The target is a phosphate/phosphite/phosphonate ABC transporter substrate-binding protein from Flavobacteriales: MKYIIISFLLSVLFIFQGTTHAQNLVPVESTIEHADKLRPCLLVYVDPEPKTLKKAWRDFLKEKYDFKLKGIGFLSNKDVLSAKKVTLPAISPNALDFYTEIVPDANGSQMKVFASYG

The starting design is a 66-residue minibinder: MKLTRKEKIKAILELVMELAIIYLGKRLSKSSSEEDYERPVEIPGDQDEELRKIAEEFIDRYFGDE

Structure prediction before any mutation:
Amino acid sequence: MKYIIISFLLSVLFIFQGTTHAQNLVPVESTIEHADKLRPCLLVYVDPEPKTLKKAWRDFLKEKYDFKLKGIGFLSNKDVLSAKKVTLPAISPNALDFYTEIVPDANGSQMKVFASYG
Amino acid sequence: MKLTRKEKIKAILELVMELAIIYLGKRLSKSSSEEDYERPVEIPGDQDEELRKIAEEFIDRYFGDE
């Protein structure tokens, strides 16, 4: 009697997970506790594992935006990576601190991207 | 045409950065004060329609032939 509803829900979940699990970038607004405050952030889930993703993100940000992403490498494999005093003209002429949290997720990594003015 | 894993990761990160720039631009331009940073974020479930559209168009272009 309830099996039709359960089958339909499983079919919907299968569509989401069977075809779009790692490449389904559904951006949502979320929060992260940083510097003893709840900060708004962009949340996405991506396929690469945290170690691979952190290196790729660092290289990408350096190559495309000249950001120096800190928190990766010897002695500092941190969950929250930072590029401080960077400029994104599309956002503001003022320098900002750009942060990304990268942590494990069941299908790769969870990314939370946020920023603050100094 | 198939992309290497490295190329797929780079394309995904380009999308993530584009979404982040739009999101942070809206968030920071509307709240240039620390007060807005300390407010609770509204419950997730409704993302900005603009961000969703950009992500959908990118996914269709990048993976639409698959």

The site is a largely hydrophobic surface of helices and strands. Along the binder's first helix, Leu13, Val16 and Met17 surround target Trp57, Leu24 rests on target Ile91, Phe98, Phe114 and Ala115, and Tyr23 and Arg27 engage target Glu29. The second helix covers target Leu25 and Pro27.

All structures and outcomes here are computed, and none is measured experimentally. Each round mutates the reference, the best design so far, and mutations carry forward only if the variant takes its place. Residues belong to the binder unless introduced as the target's.

Round 1. What do Leu24Phe and Pro44Arg do to the starting design?

Result: Predicted affinity is about the same. The phenylalanine keeps target Phe114 and finds target Val113, but gives up leucine's other partners, so a larger side chain does not cover more of the patch. Position 44 only grazes target Glu29, before and after.

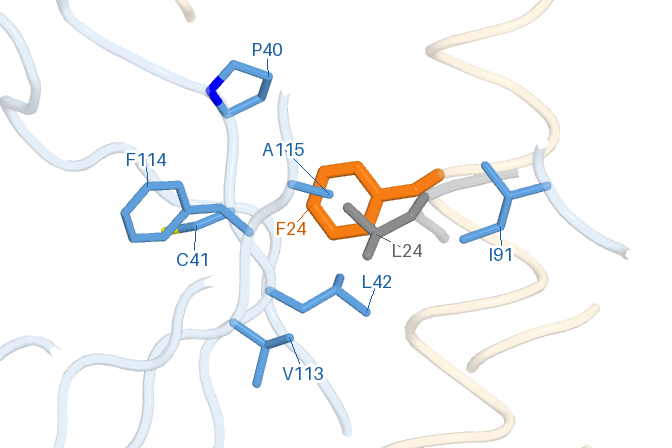
Leu24Phe, with the old side chain gray, the new one orange, and target residues including Ile91, Val113 and Phe114 blue. In every panel, a dashed line is a polar contact in that particular model; some don't hold up in repeat predictions, and the text doesn't count them.

Round 2. How does the binder fare with Leu13Phe and Met17Val?

Result: It ranks lower. Leu13 and Met17 both lie against target Trp57 and Phe60 in the reference, but the variant cannot be placed reliably. The ring may crowd that surface, or the short valine may leave it uncovered.

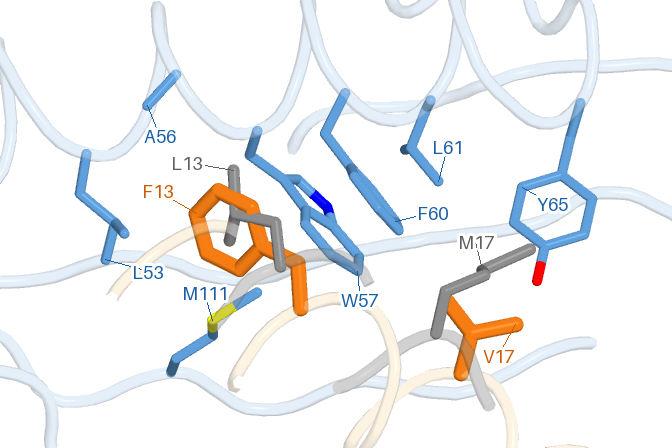
Leu13Phe and Met17Val beside target Ala56, Trp57, Phe60 and Tyr65.

Round 3. What about Leu13Ile and Met17Leu at the same positions?

Result: Computed binding holds steady. Ile13 keeps leucine's partners and adds target Leu53, while Leu17 stays on target Trp57 and Phe60 but falls short of target Leu88 and Phe98. Aliphatic side chains of similar size seem acceptable here.

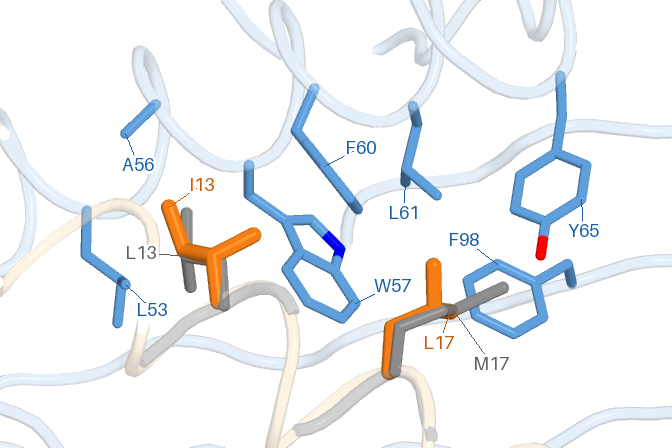
Leu13Ile and Met17Leu among target Leu53, Trp57, Phe60 and Phe98.

Round 4. Where do Glu14Lys and Arg27Phe leave the design?

Result: It is a poorer predicted binder. The salt bridges from Glu14 to target Lys64 and from Arg27 to target Glu29 disappear, the pose moves, and Tyr23 loses its hydrogen bonds. Phe27 rests on target Pro40 and Cys41, and Lys26 now pairs with target Glu29, apparently without making up the loss.

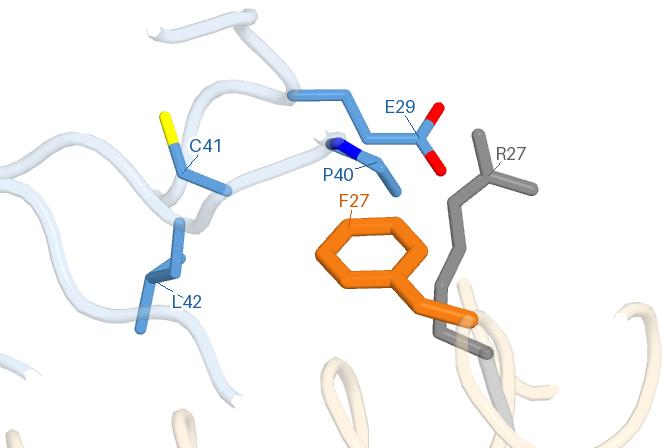
Arg27Phe next to target Glu29, Pro40 and Cys41.

Round 5. What follows from Leu15Met and Leu28Phe?

Result: The variant ranks level with the reference. Phe28 keeps target Ile91 and Tyr117 and extends to target Leu96 and Ala115. Meanwhile Met15 lets go of target Leu25 and Leu24 loses some packing, so gains and losses may cancel.

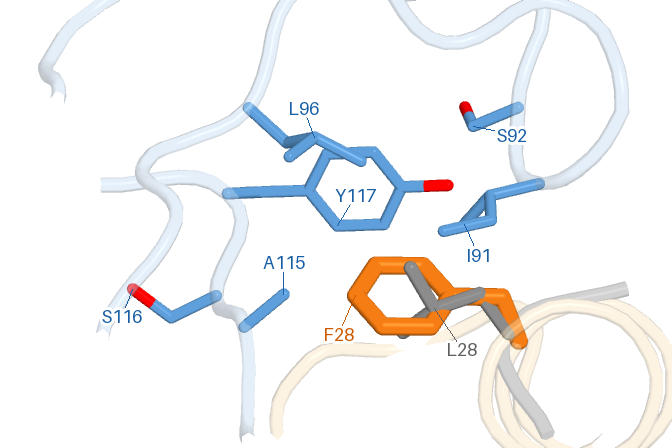
Leu28Phe near target Ile91, Leu96, Ala115 and Tyr117.

Round 6. How do Val16Tyr and Arg27Glu compare with the reference?

Result: They perform about equally in silico. In a shifted pose, Tyr16 reaches beyond valine's partners and hydrogen-bonds to the backbone of target Leu42, Met111 and Val113. Glu27, however, turns a salt bridge with target Glu29 into a meeting of like charges, which could mask a benefit from the tyrosine.

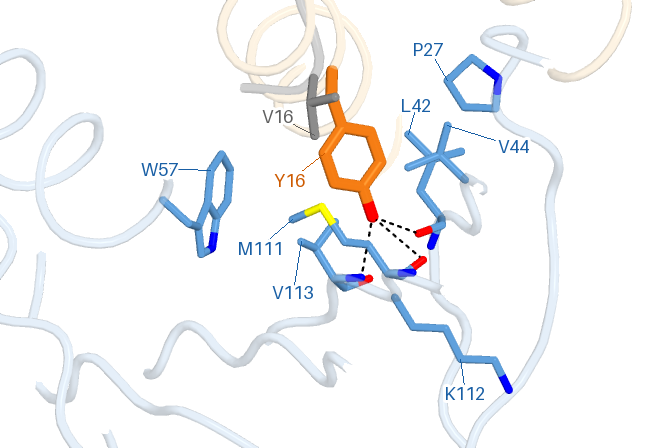
Val16Tyr with target Leu42, Val44, Trp57, Met111 and Val113.

Round 7. What happens with Ile9Leu and Leu51Glu?

Result: Computed binding goes down. Ile9 originally touches target Pro48 and Leu51 covers target Pro27, but the variant has no dependable pose to inspect. A carboxylate against a nonpolar proline ring is a plausible cost, though neither mutation is tested alone.

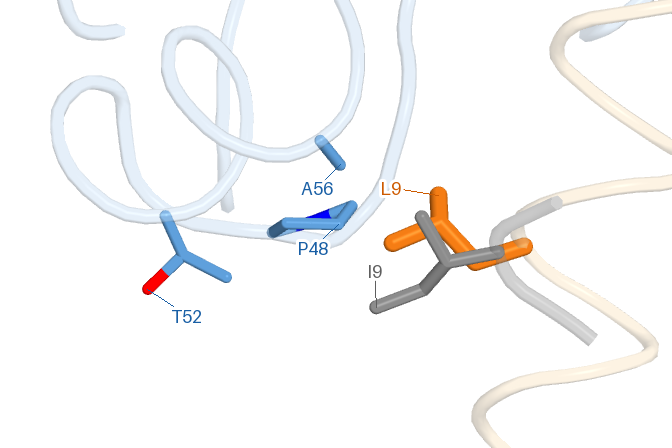
Ile9Leu near target Pro48, Thr52 and Ala56.

Round 8. And with Pro44Asn and Ala55Phe?

Result: The ranking hardly moves. Pro44 only brushes target Glu29 and Ala55 sits on target Pro27, whereas neither replacement holds a lasting contact. The added ring seems to find no surface to use.

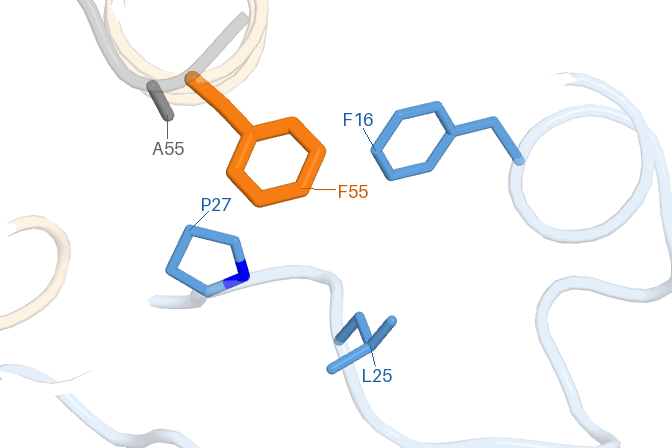
Ala55Phe with target Phe16, Leu25 and Pro27.

Round 9. What is the effect of two leucines, Val16Leu and Ala55Leu?

Result: The pair underperforms in silico. The binder shifts, Leu16 lacks valine's contact with target Trp57, and position 55 moves from target Pro27 to target Val26. Bulk alone is an unlikely cause, since larger aromatic residues are tolerated at both positions. Shape may matter more.

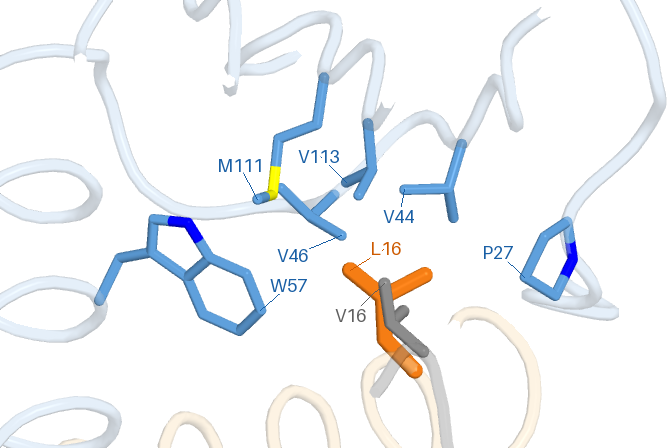
Val16Leu beside target Val44, Trp57 and Met111.

Round 10. How does the design respond to Leu13Trp and Val41Phe?

Result: Predicted affinity is far lower. In the reference, Leu13 fits against target Ala56, Trp57 and Phe60, and Val41 lies on target Glu29 and Pro40. No trustworthy pose emerges for the variant, as with Leu13Phe, which suggests that position 13 lacks room for a ring.

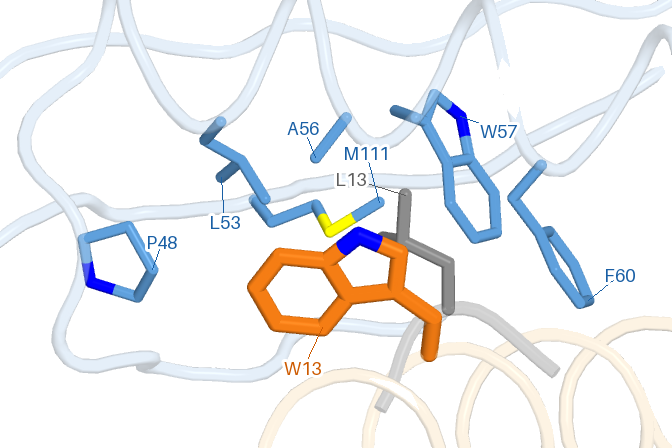
Leu13Trp among target Leu53, Ala56, Trp57 and Phe60.

Round 11. What comes of Glu14Asn and Met17Asp?

Result: Computed binding is essentially unchanged. Asp17 gives up methionine's reach to target Leu61, Leu88 and Phe98, but hydrogen-bonds to target Tyr65 and takes over Glu14's salt bridge with target Lys64. Asn14 stays on target Phe60. Polar partners at the rim may compensate for the lost hydrophobic contact.

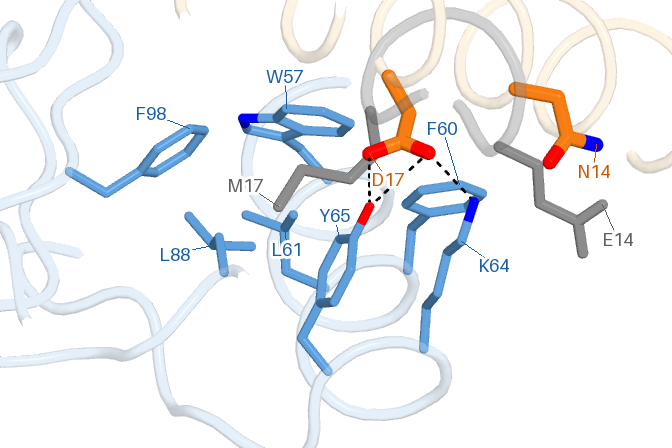
Glu14Asn and Met17Asp with target Trp57, Phe60, Lys64 and Tyr65.

Round 12. How do Glu34Asp and Glu66Gln affect the ranking?

Result: The variant ranks higher and becomes the reference, so both mutations carry forward. Neither loop position has a stable target contact before or after. Lys10 no longer sits near the like charge of target Lys64, but the contacts do not really explain the gain.

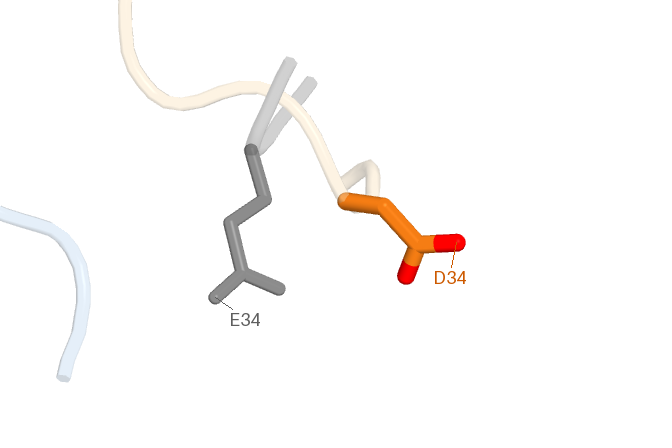
Glu34Asp, with the old binder overlaid on the new pose and no target residue near enough to draw.

Round 13. Against this reference, how do Gln47Lys and Leu51Ile perform?

Result: Predicted affinity is lower. Lys47 loses glutamine's contact with target Val26, while Ile51 remains on target Pro27. The pose changes and Val41 comes away from target Glu29, Thr31 and Pro40, so a loosened binder loop may be responsible.

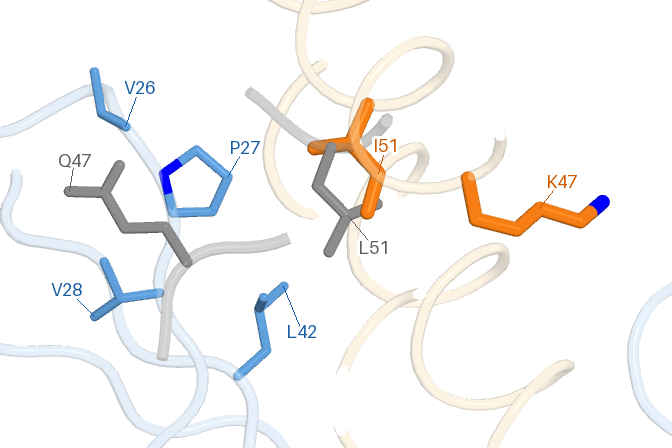
Gln47Lys and Leu51Ile near target Val26, Pro27 and Val28.

Round 14. What do Leu13Val and Tyr37Ser bring?

Result: They make a poorer predicted binder. Val13 retains leucine's partners, but Ser37 loses tyrosine's packing on target Arg39 and Pro40 and its hydrogen bond to the backbone of target Ala115. Removing that loop anchor looks the likelier cause.

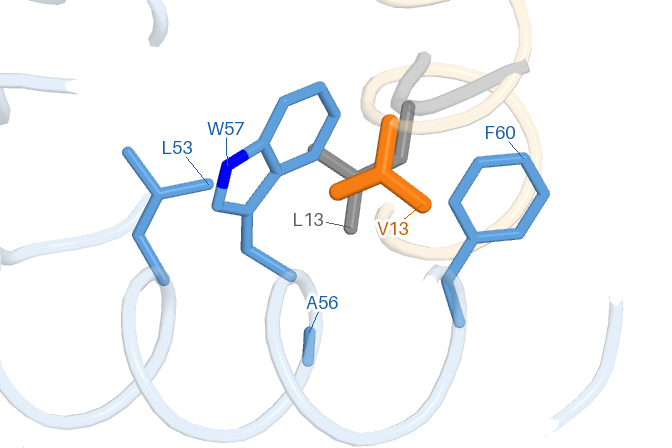
Leu13Val beside target Ala56, Trp57 and Phe60.

Round 15. What if the mutations are Leu13Met and Val41Tyr?

Result: The design ranks alongside the reference. Flexible Met13 keeps leucine's contacts and adds target Leu53, much as isoleucine does. Tyr41 only skims target Pro40, giving up valine's hold on target Glu29 and Thr31 at no evident net cost.

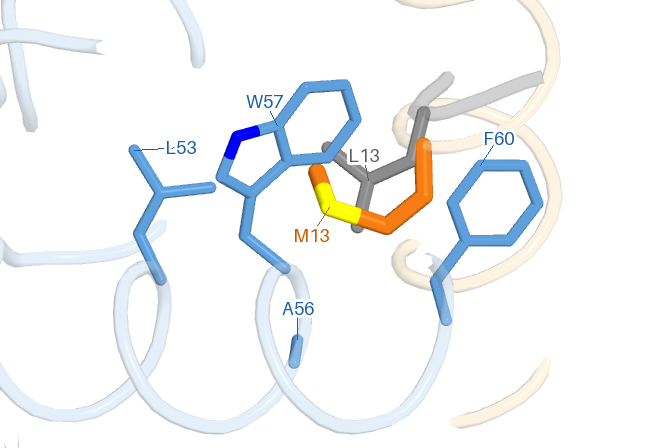
Leu13Met with target Leu53, Ala56, Trp57 and Phe60.

Round 16. Where does Leu13Trp land when paired with Ser29Asp?

Result: Computed binding drops sharply. Ser29 has no regular contact to lose, whereas Leu13 lies snugly on the target helix, and the variant's placement is uncertain. Two large losses with different companion mutations point toward the tryptophan.

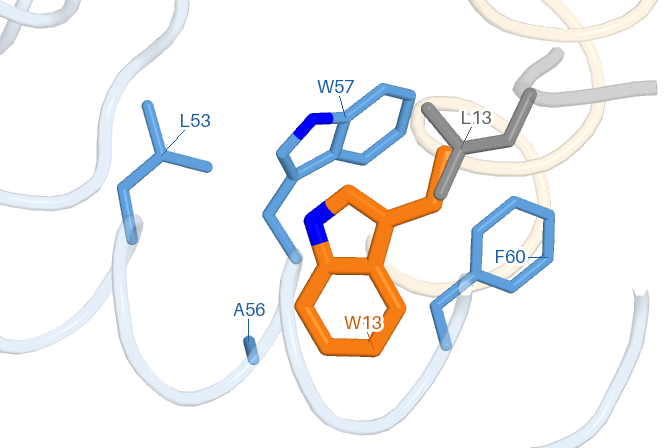
Leu13Trp near target Ala56, Trp57 and Phe60.

Round 17. What difference do Tyr23Phe and Asp46Ser make?

Result: Predicted affinity stays much the same. Without the hydroxyl, Phe23 cannot hydrogen-bond to target Glu29 or the backbone of target Cys41, yet it keeps the same packing, so the ring may be what counts. Position 46 bonds to target Glu29 backbone to backbone, which serine also manages.

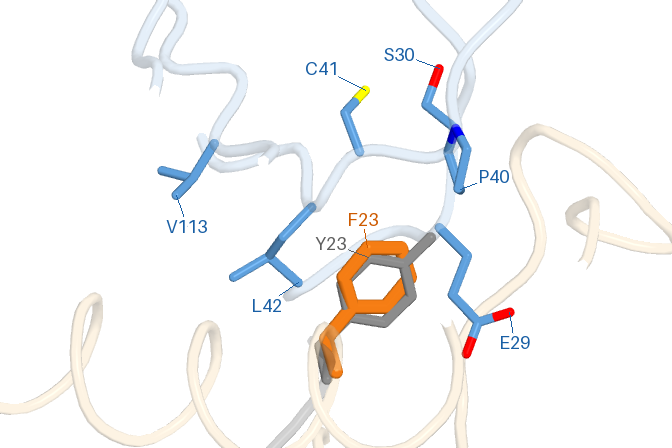
Tyr23Phe beside target Glu29, Pro40, Cys41 and Leu42.

Round 18. How does the binder do with Lys10Glu and Ile12Thr?

Result: It outperforms the reference in silico and replaces it. Glu10 gives up lysine's salt bridge with target Glu63, while Thr12 keeps target Leu25 and adds target Val46. Elsewhere, Gln47 meets target Val28 and Ala55 meets target Val26. The smaller threonine may let the binder settle differently, but the credit belongs to the pair.

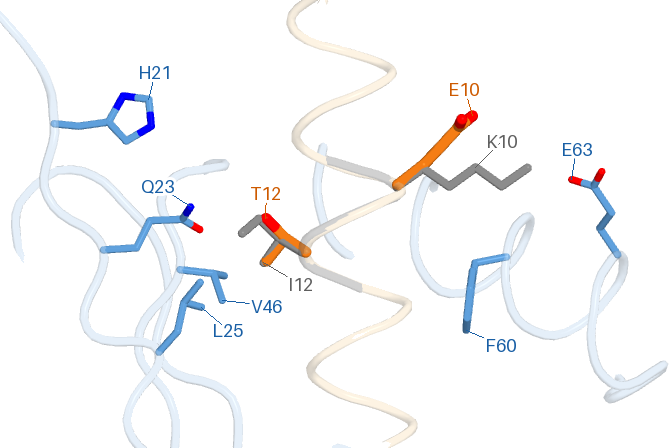
Lys10Glu and Ile12Thr with target Leu25, Val46 and Glu63.

Round 19. What happens with Ser32Lys and Arg39Glu?

Result: The variant ranks lower. Ser32's hydrogen bond to target Asn94 gives way to a glancing touch on target Tyr117, and binder position 39 loses its faint contact with target Pro40. Ser29's bond to target Tyr117 and Asp36's salt bridge with target Arg39 also vanish, suggesting that this loop's polar contacts depend on one another.

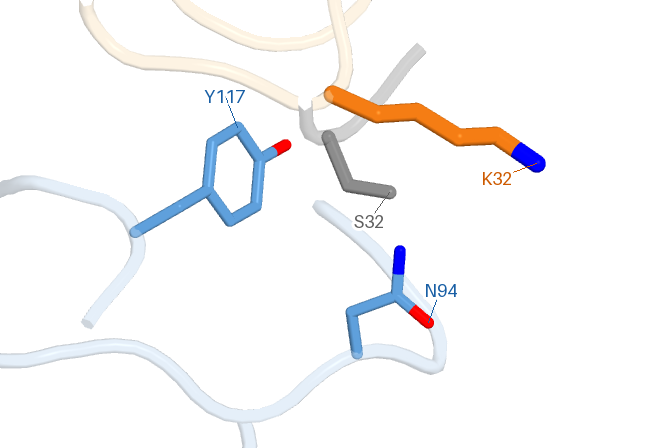
Ser32Lys near target Asn94 and Tyr117.

The best design comes from round 18 and carries Lys10Glu, Ile12Thr, Glu34Asp and Glu66Gln. It ranks far higher than the start, and its interface is predicted with moderate confidence. Its sequence is: MKLTRKEKIEATLELVMELAIIYLGKRLSKSSSDEDYERPVEIPGDQDEELRKIAEEFIDRYFGDQ

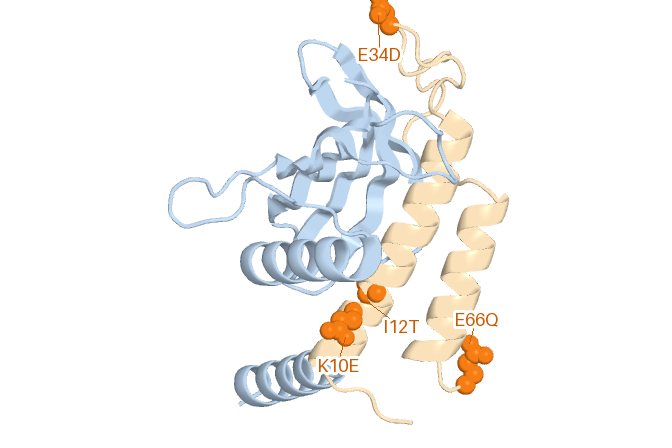
The whole final complex, with the target pale blue, the binder pale orange, and side chains that differ from the start as orange spheres.

So what does this target want from a binder? The predictions favor a hydrophobic helix face, with positions 13, 16, 17 and 24 covering the surface around target Trp57, Phe60, Phe98 and Met111. Position 13 appears to need a medium, nonaromatic side chain such as leucine, isoleucine or methionine. Its neighbors seem more adaptable, accepting Tyr16 or Asp17 where these find polar partners. Position 23 suits an aromatic ring, with or without the hydroxyl.

Around that core, the predictions favor keeping Leu51 on target Pro27 and preserving the loop contacts of Ser32, Asp36, Tyr37 and Gln47. They disfavor rings at position 13, stripping those loop contacts, and the combination of Lys14 with Phe27. Because mutations come in pairs, each single-residue preference remains an inference. The computed gains come from outside the core, Glu10 with Thr12 and Asp34 with Gln66, while no variant that adds a larger hydrophobic side chain ranks higher.